Designing a small binder for a YdhG-like protein

A tryptophan, flanked by arginine, alanine and histidine, sits on a β-strand of the target, a YdhG-like domain-containing protein from Syntrophomonas. That strand and the loop after it face a 94-residue minibinder. The structures and binding changes described here come from computation, and none has been observed in an experiment.

Target sequence: MVVNRLQNSLEELKSILEQYPEKDGEEYLRFCDNQILRINPEIKIRWARIYGSRWAHLLGNFDDIALKPLRIKLNNNYGILIDNSNSLPPADLQQLIAILKECFEDGPLSGTRDS

Starting binder sequence: GEPKPVVYYPLDEDILLPVFVEEDENGELYANIQIPVEMPDGSKKVIELDVPLKEIKGKSKKAKEKILKNPQIIFDFLDKREEELKEIVKEALQ

Computed backbone of the complex, before any changes:
């Protein structure tokens, strides 16, 4: 049986991201960015603050930026851009996105605070 | 360190342009707008547009800090030029 190395790493990533004590603000984004890059240093990911329909840069990679990056809203306050989504295995990318959306999920209480 | 964009300016549903705030040799601010283009042979290049920010008040160093703290300033500035930017991007992609 061949074990998918990235699949195991994504399960570990989910656990690490879920255990972080304060999942709020720029420090959490920086933590997530560091953990993702440890698992897949080839991913070209950028993190942004969402102001309604507008996105402002917070952190991330600026090597080989795409004109039409994959844009994923994680919650009302934060989103990601992935510049090399076409060069990543689709199932692994989908699982990474699902993990991040779950970790950044806006609950009824978190989404009502005008953040 | 390396320069970082201030904002991502949307032109269409899926086009986002990174915008940097830079200083020229005289200390005057400009917006550097980058248009990444994939050539037919698979190679990539970046077309750059420099737009002077002369209408933004203050000395360049303090004006840059003000923009970084309040990115809406750049969005307001670029919104006035959105149709021009769309034409430039359209031409670059042909």
């Amino acid at each position: 049986m061949v074990v998918n190395r990235l699949q195991n790493s994504l399960e570990e990533l989910k656990s690490i991201l879920e255990q972080y004590p304060e999942k709020d603000g720029e420090e959490y984004l920086r933590f997530c960015d560091n953990q993702i890059l440890r698992i897949n240093p080839e991913i070209k990911i950028r993190w942004a603050r969402i102001y309604g329909s507008r996105w402002a840069h917070l952190l991330g990679n600026f090597d080989d930026i795409a004109l039409k990056p994959l844009r994923i809203k994680l919650n009302n306050n934060y989103g990601i851009l992935i510049d090399n989504s076409n060069s990543l295995p689709p199932a692994d990318l989908q699982q990474l996105i699902a993990i991040l959306k779950e970790c950044f999920e806006d609950g009824p209480l978190s989404g009502t605070r005008d953040s | 360190g390396e320069p970082k964009p201030v904002v991502y300016y949307p032109l269409d549903e899926d086009i986002l342009l990174p915008v940097f705030v830079e200083e020229d040799e005289n200390g005057e601010l400009y917006a550097n707008i980058q248009i990444p283009v994939e050539m037919p042979d698979g190679s990539k290049k970046v077309i750059e547009l420099d737009v002077p920010l002369k209408e933004i008040k203050g000395k360049s160093k303090k004006a840059k800090e003000k923009i970084l703290k309040n990115p809406q300033i750049i969005f307001d500035f670029l919104d006035k030029r959105e149709e021009e930017l769309k034409e430039i991007v359209k031409e670059a992609l042909q």

At the start, the binder's first strand pairs with the target's strand, with V6 and Y8 making backbone hydrogen bonds to target H57 and W55. The binder's second and third strands lie against the target loop around I65 and L67, and its second helix meets target R54 and A56. Each step mutates the incumbent, the best design so far, and is judged against it. Mutations are carried forward only when the variant becomes the new incumbent.

Step 1. What happens with K to L at position 4 together with Q to E at position 72? K4, in the binder's first strand, rests against target H57, while Q72, in the second helix, has no regular partner on the target.

Result: The pair is predicted to stabilize the complex greatly, and this variant becomes the incumbent. L4 makes no lasting contact, and E72 only grazes target R54. Binder V6 now leans on target H57 and F62, and Y8 reaches A56, while P5 and P71 lose their contacts. Less positive charge may suit this arginine-rich site, but neither mutation can be credited alone.

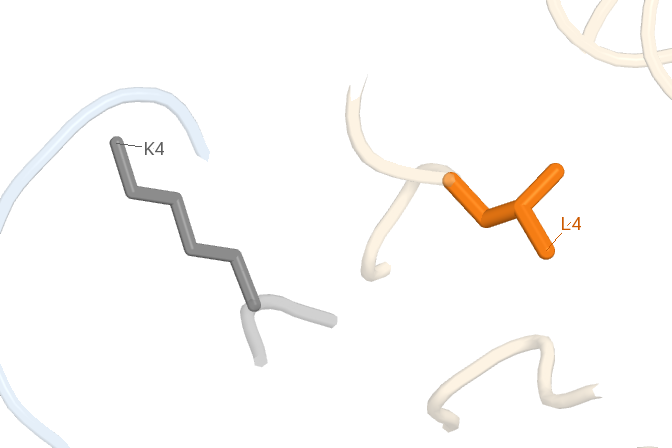
K to L at position 4, with the old binder overlaid on the new pose and no target residue near enough to draw; close-ups show old side chains in gray, new ones in orange and target residues in blue. These views use one predicted model apiece and draw its polar contacts as dashes; some don't hold up in repeat predictions, and the text doesn't count them.

Step 2. How does the binder fare with K to I at position 44 and E to D at position 72? K44, in the fourth strand, forms a salt bridge with target D64, and E72 brushes target R54.

Result: Predicted stability is essentially unchanged. I44 just skims target D64 and I65, while D72 forms a salt bridge with R54. One ion pair may be making up for the other.

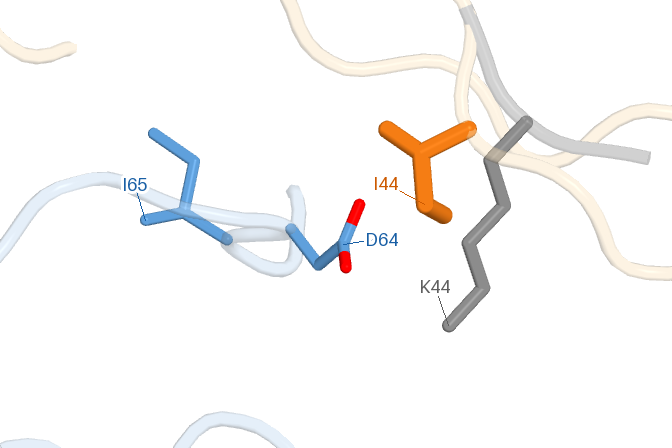
K to I at position 44, beside target D64 and I65.

Step 3. What about F to L at position 20? This second-strand phenylalanine lies against target F62.

Result: The model predicts a strongly destabilized complex. L20 holds no consistent contact with the target. Leucine is hydrophobic too, but it probably lacks the reach and broad face needed to meet the ring of F62.

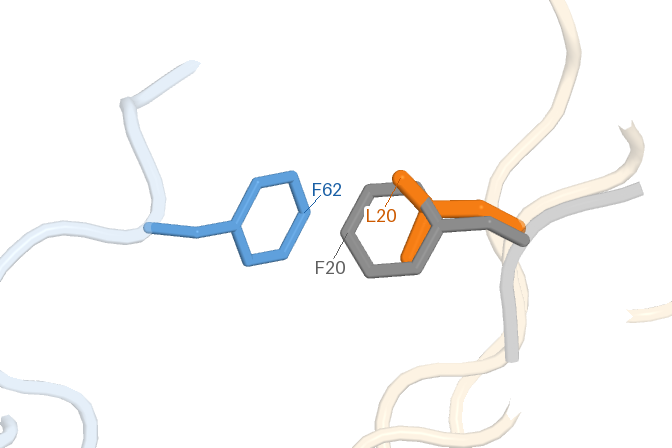
F to L at position 20, with target F62.

Step 4. What follows from P to L at position 5? In the incumbent, this first-strand proline has no regular contact with the target.

Result: This mutation is predicted to stabilize the complex, and it joins those of step 1 in a new incumbent. L5 does not engage the target either, but the binder settles differently. Its V7 now meets target A56, Y9 meets R54 and P10 meets S53, while Y8 leaves A56 and F62, and D14 slips from K68. Proline restricts the backbone and has no amide hydrogen, so replacing it may let the strand lie better along the target.

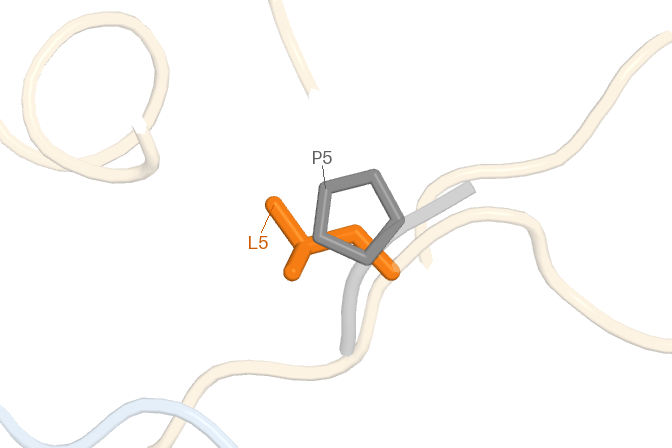
P to L at position 5, with no target residue close enough to draw.

Step 5. What does K to I at position 44 do alone in this incumbent? K44 now rests against target L67.

Result: The complex is predicted to be destabilized. I44 still touches L67, binder P18 picks up target I65, and F75 picks up W55. These contacts do not account for the loss.

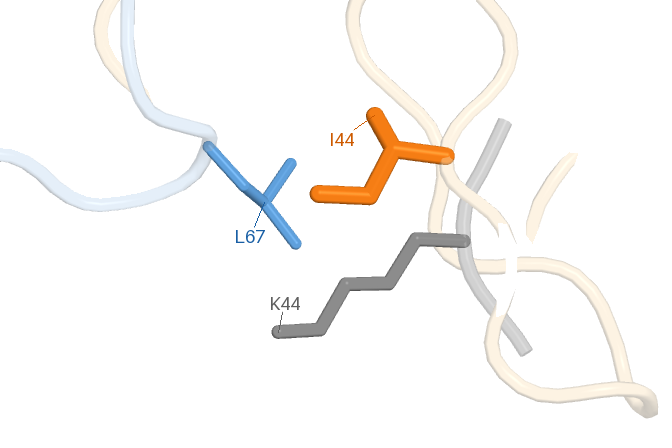
K to I at position 44, next to target L67.

Step 6. How does D to R at position 50 play out? This fourth-strand aspartate has no settled partner on the target.

Result: The prediction shows no real change in stability. R50 also stays clear of the target, which probably explains why the charge reversal is tolerated. Binder D14 and I15 gain contacts along the target loop, while K44 leaves L67 and E38 loses its salt bridge to target K68.

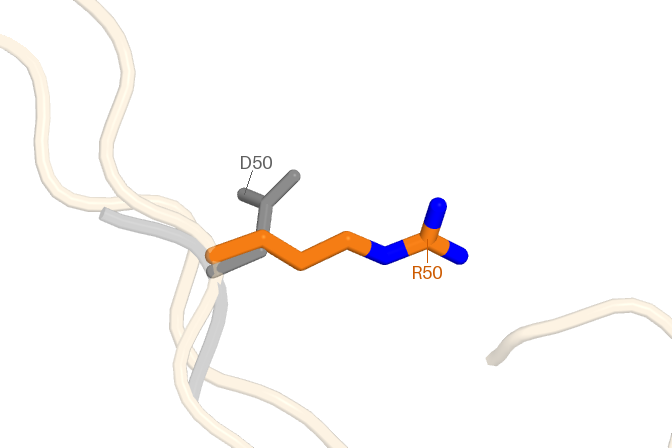
D to R at position 50, with no target residue within drawing distance.

Step 7. What comes of V to M at position 7? V7, in the first strand, sits against target A56.

Result: Methionine is predicted to destabilize the complex. It makes only glancing contact with target W55, A56 and H57, and the binder moves, taking Y9 and P10 away from target R54 and S53. Binder Y8 regains A56 and F62, partly undoing step 4. A compact valine may simply fit here better than a long, flexible chain.

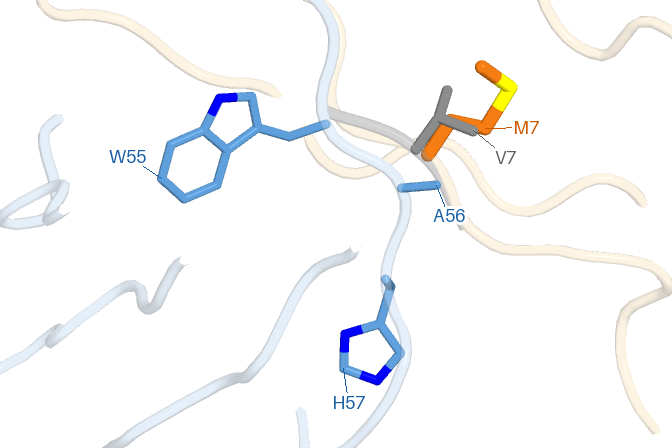
V to M at position 7, with target W55, A56 and H57.

Step 8. What is the effect of P to N at position 18? This second-strand proline makes no consistent contact in the incumbent.

Result: Predicted stability stays about level. N18 hydrogen-bonds to target R46 and touches I65, and binder F75 reaches target W55. The new bond may do no more than replace bonds that both polar groups could make with water.

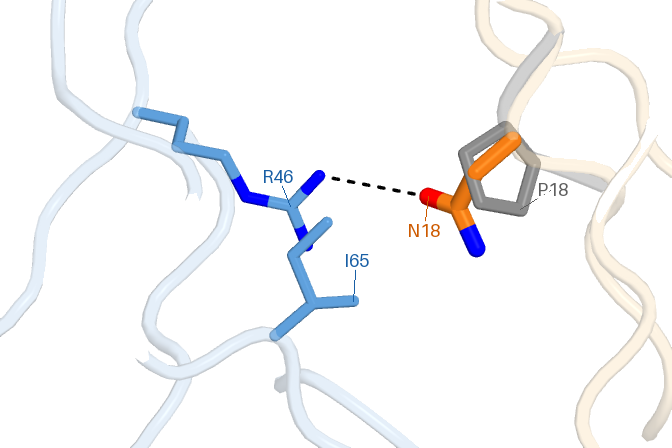
P to N at position 18, near target R46 and I65.

Step 9. And P to V at position 3? P3 lies in the loop before the first strand, without a regular target contact.

Result: The complex is predicted to be neither stabilized nor destabilized. V3 likewise stays off the target. Binder E13 adds a backbone hydrogen bond to target K68 and I15 meets L67 and K68, while E38 and K44 lose their partners. The loop seems to accept alternative sets of contacts.

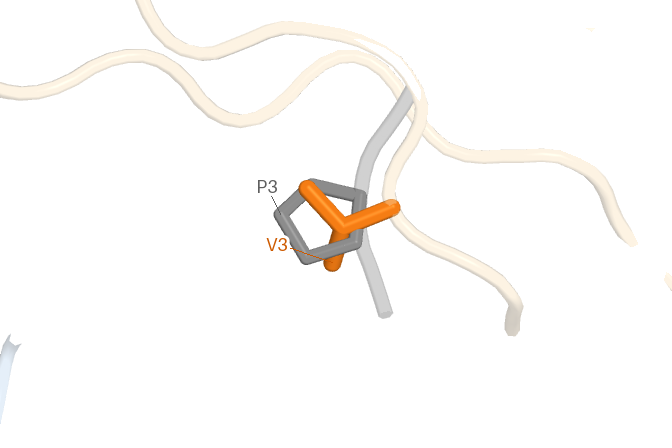
P to V at position 3, with no target residue near enough to show.

Step 10. What happens with L to N at position 16? L16, in the second strand, lies against target R71.

Result: A large destabilization is predicted, and the model can no longer place the binder reliably. Arginine has a hydrocarbon stem beneath its charged tip, and leucine may cover that stem in a way that a small polar amide cannot.

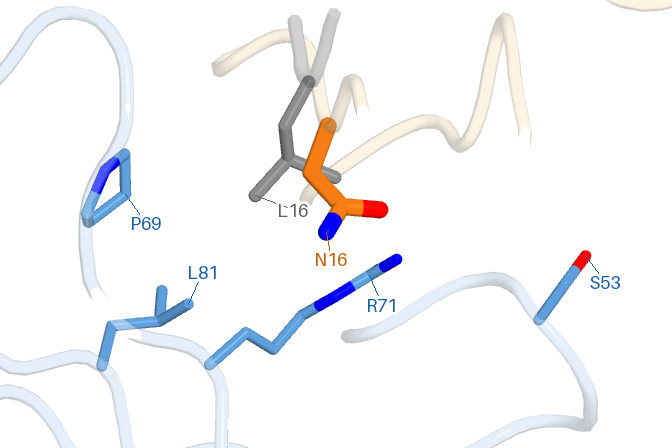
L to N at position 16, with the variant overlaid on the earlier pose among target S53, P69, R71 and L81.

Step 11. How about Y to E at position 8? Y8 nestles among target R46, A48, W55, H57 and L81, hydrogen-bonds to R46 and H57, and pairs its backbone with W55.

Result: Glutamate is predicted to destabilize the complex severely, leaving the binder's position uncertain. Although it could in principle pair with R46, it would probably leave the ring's space unfilled and bring a charge against nonpolar side chains.

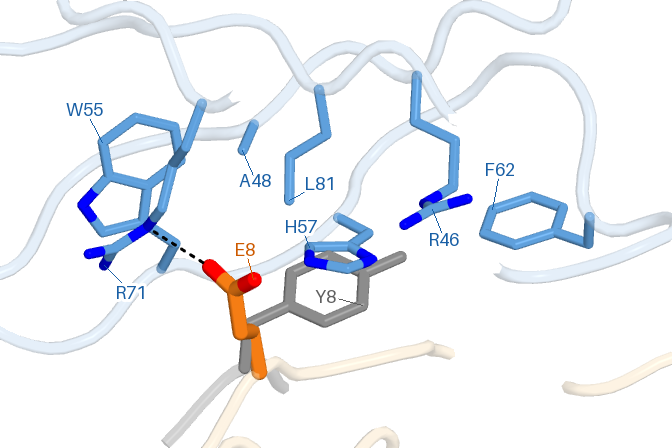
Y to E at position 8, surrounded by target residues including R46, W55, H57 and L81.

Step 12. What of Y to F at position 8 combined with E to F at position 38? Y8 occupies the pocket just described, and E38, in the third strand, forms a salt bridge with target K68.

Result: Together they are predicted to destabilize the complex sharply, with no trustworthy binding arrangement. Phenylalanine keeps the ring of Y8 but lacks its hydroxyl. Since the E38 bridge disappears at no net cost in steps 6 and 9, that hydroxyl is a reasonable suspect, though the new ring at position 38 could also be responsible.

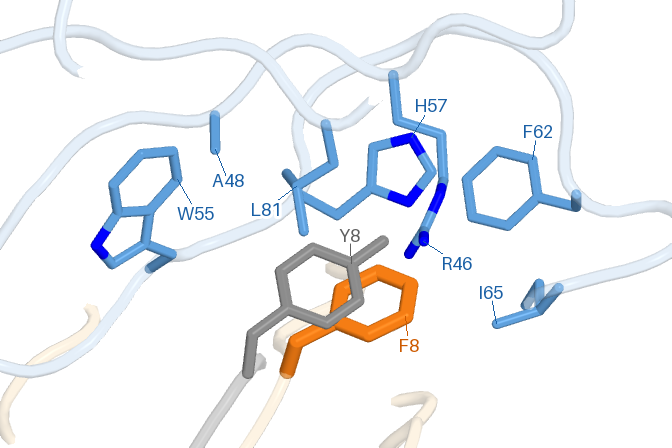
Y to F at position 8, among target residues including R46, W55, H57 and I65.

Step 13. What does F to Y at position 75 bring? F75, in the second helix, lies against target Y51 and R54.

Result: The added hydroxyl is predicted to destabilize the complex. Y75 keeps R54 and hydrogen-bonds to the backbone of target W55, but loses Y51. The binder also repositions, giving up target contacts made by V7, Y9 and P10. Satisfying the hydroxyl may pull it out of a better fit.

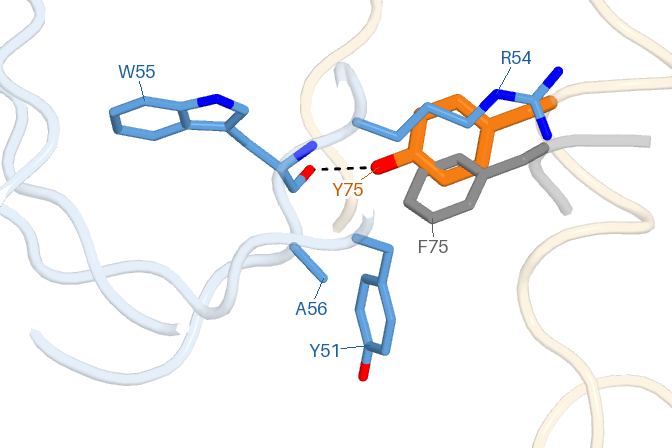
F to Y at position 75, with target Y51, R54, W55 and A56.

Step 14. How does V to F at position 7 turn out? The incumbent's valine touches target A56.

Result: The prediction is a less stable complex. F7 keeps A56, but the binder moves, with Y9 leaving target R54 and P10 leaving S53. Methionine has the same effect, which suggests that larger side chains disturb the seating of this strand.

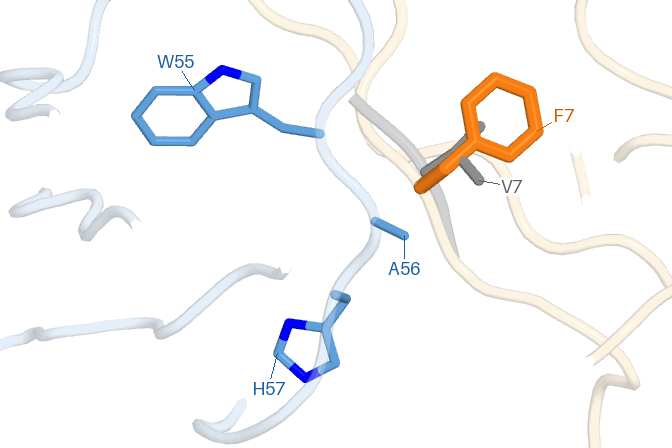
V to F at position 7, beside target W55, A56 and H57.

Step 15. What about K to W at position 44, where the lysine leans on target L67?

Result: Predicted stability holds roughly steady. W44 spans target L67 and K68, and binder P3, P18 and F75 add contacts, while the E38 salt bridge is lost. Position 44 apparently does not require a charge, though why tryptophan is tolerated when isoleucine is not remains unclear.

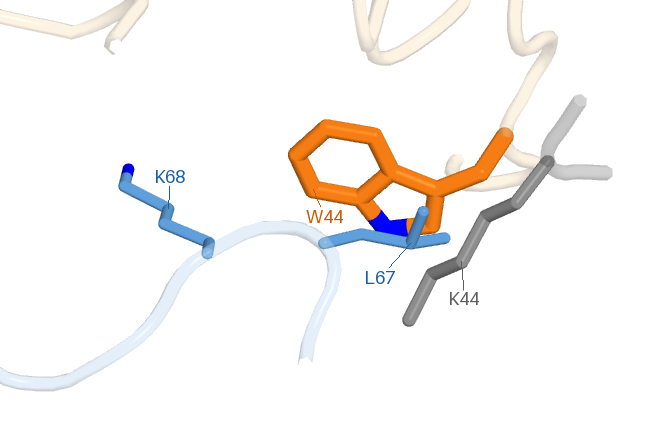
K to W at position 44, with target L67 and K68.

Step 16. What follows from P to N at position 18 along with V to A at position 21? Neither of these second-strand residues regularly touches the target.

Result: The pair makes no appreciable difference to predicted stability. N18 again hydrogen-bonds to target R46 and meets I65, A21 stays off the target, and binder E38 loses K68. Set beside step 8, this suggests that trimming position 21 matters little.

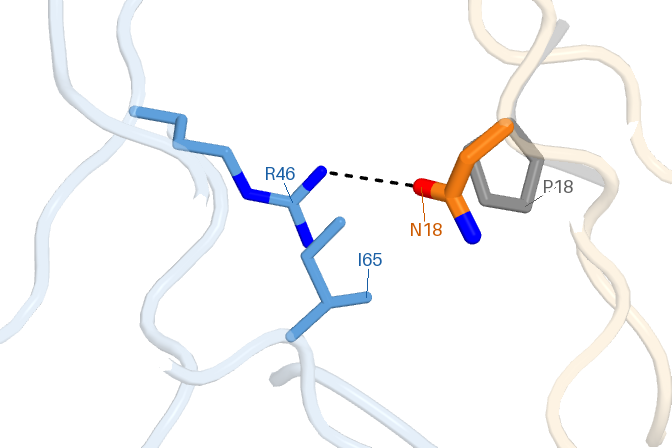
P to N at position 18, shown with target R46 and I65.

Step 17. What is the effect of V to S at position 51, a fourth-strand residue with no lasting target contact?

Result: The complex is predicted to be about as stable as before. S51 remains away from the target. Binder I15 meets target L67 and K68 and L16 pairs its backbone with L67, while E38 and K44 let go. Again, the loop contacts seem interchangeable.

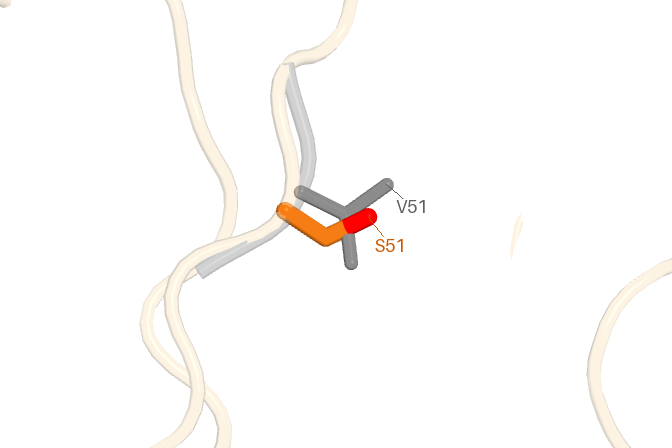
V to S at position 51, with no target residue close enough to appear.

Step 18. How do D to R at position 14 and F to Y at position 75 act together? D14, in a binder loop, only brushes target K68, and F75 rests on target Y51 and R54.

Result: They are predicted to destabilize the complex heavily. R14 lies along target I65, A66 and L67, and Y75 again trades Y51 for the W55 backbone. The binder shifts, and V7, Y9 and P10 lose contacts. The drop exceeds that of step 13, so arginine probably adds a penalty, perhaps by bringing positive charge near target K68.

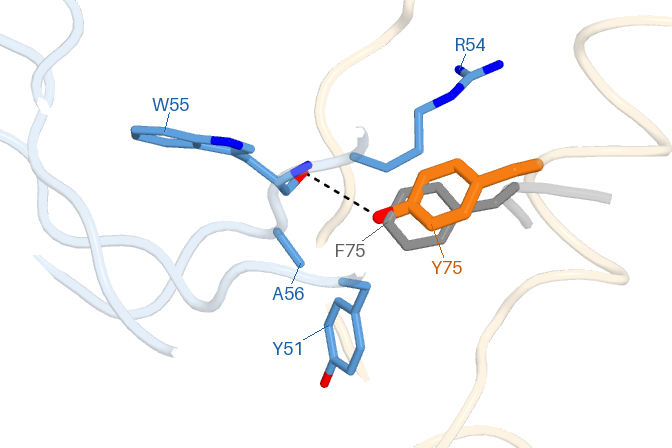
F to Y at position 75, alongside target Y51, R54, W55 and A56.

Step 19. What happens with F to I at position 20 and F to E at position 75? F20 meets target F62, and F75 meets target Y51 and R54.

Result: A much less stable complex is predicted. I20 fails to hold F62, and E75 touches R54 without forming a salt bridge and loses Y51. The binder sits differently, with V7 leaving target A56, Y8 leaving A48 and Y9 leaving R54. Both lost rings plausibly contribute, in line with steps 3 and 13, but their shares cannot be separated.

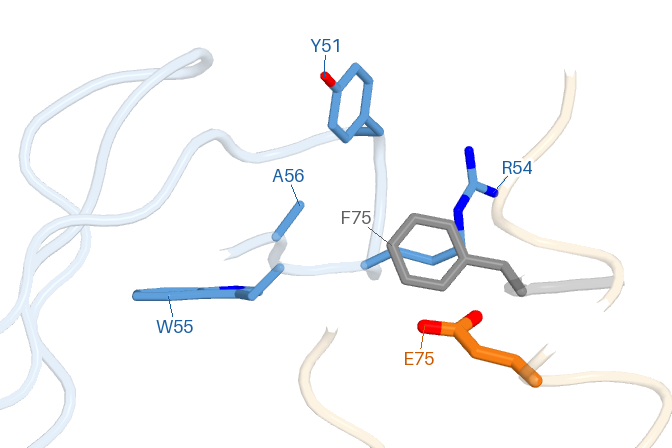
F to E at position 75, near target Y51, R54, W55 and A56.

The best design overall is the incumbent from step 4, carrying K to L at position 4, P to L at position 5 and Q to E at position 72. It is predicted to form a far more stable complex than the starting binder, and its interface is modelled with confidence. Of the changed residues, only E72 regularly touches the target, at Y51.

Final binder sequence: GEPLLVVYYPLDEDILLPVFVEEDENGELYANIQIPVEMPDGSKKVIELDVPLKEIKGKSKKAKEKILKNPEIIFDFLDKREEELKEIVKEALQ

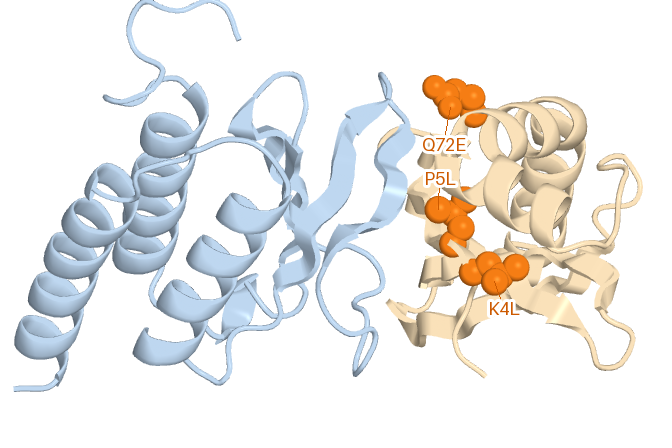
The whole final complex, with the target in pale blue, the binder in pale orange and side chains that differ from the start as orange spheres.

What, then, does this target want? The predictions favor a binder strand paired with target W55 and H57, with tyrosine at position 8 filling the pocket and hydrogen-bonding to R46 and H57. They favor leucine over proline at position 5 and a compact valine at position 7, which together appear to seat binder Y9 and P10 against target R54 and S53. Around that strand, they favor leucine at position 16 against target R71, phenylalanine at position 20 against F62, and phenylalanine at position 75 against Y51 and R54, with binder D79 supplying a salt bridge to R54.

The predictions argue against bulk at position 7, a polar residue at 16, aliphatic substitutes at 20, a charge in place of the ring at 8, a hydroxyl at 75, isoleucine alone at 44 and probably arginine at 14. Positions 3, 18, 21, 50 and 51 tolerate the changes tried, and an added hydrogen bond is not worth pursuing if it disturbs the fit of the paired strand.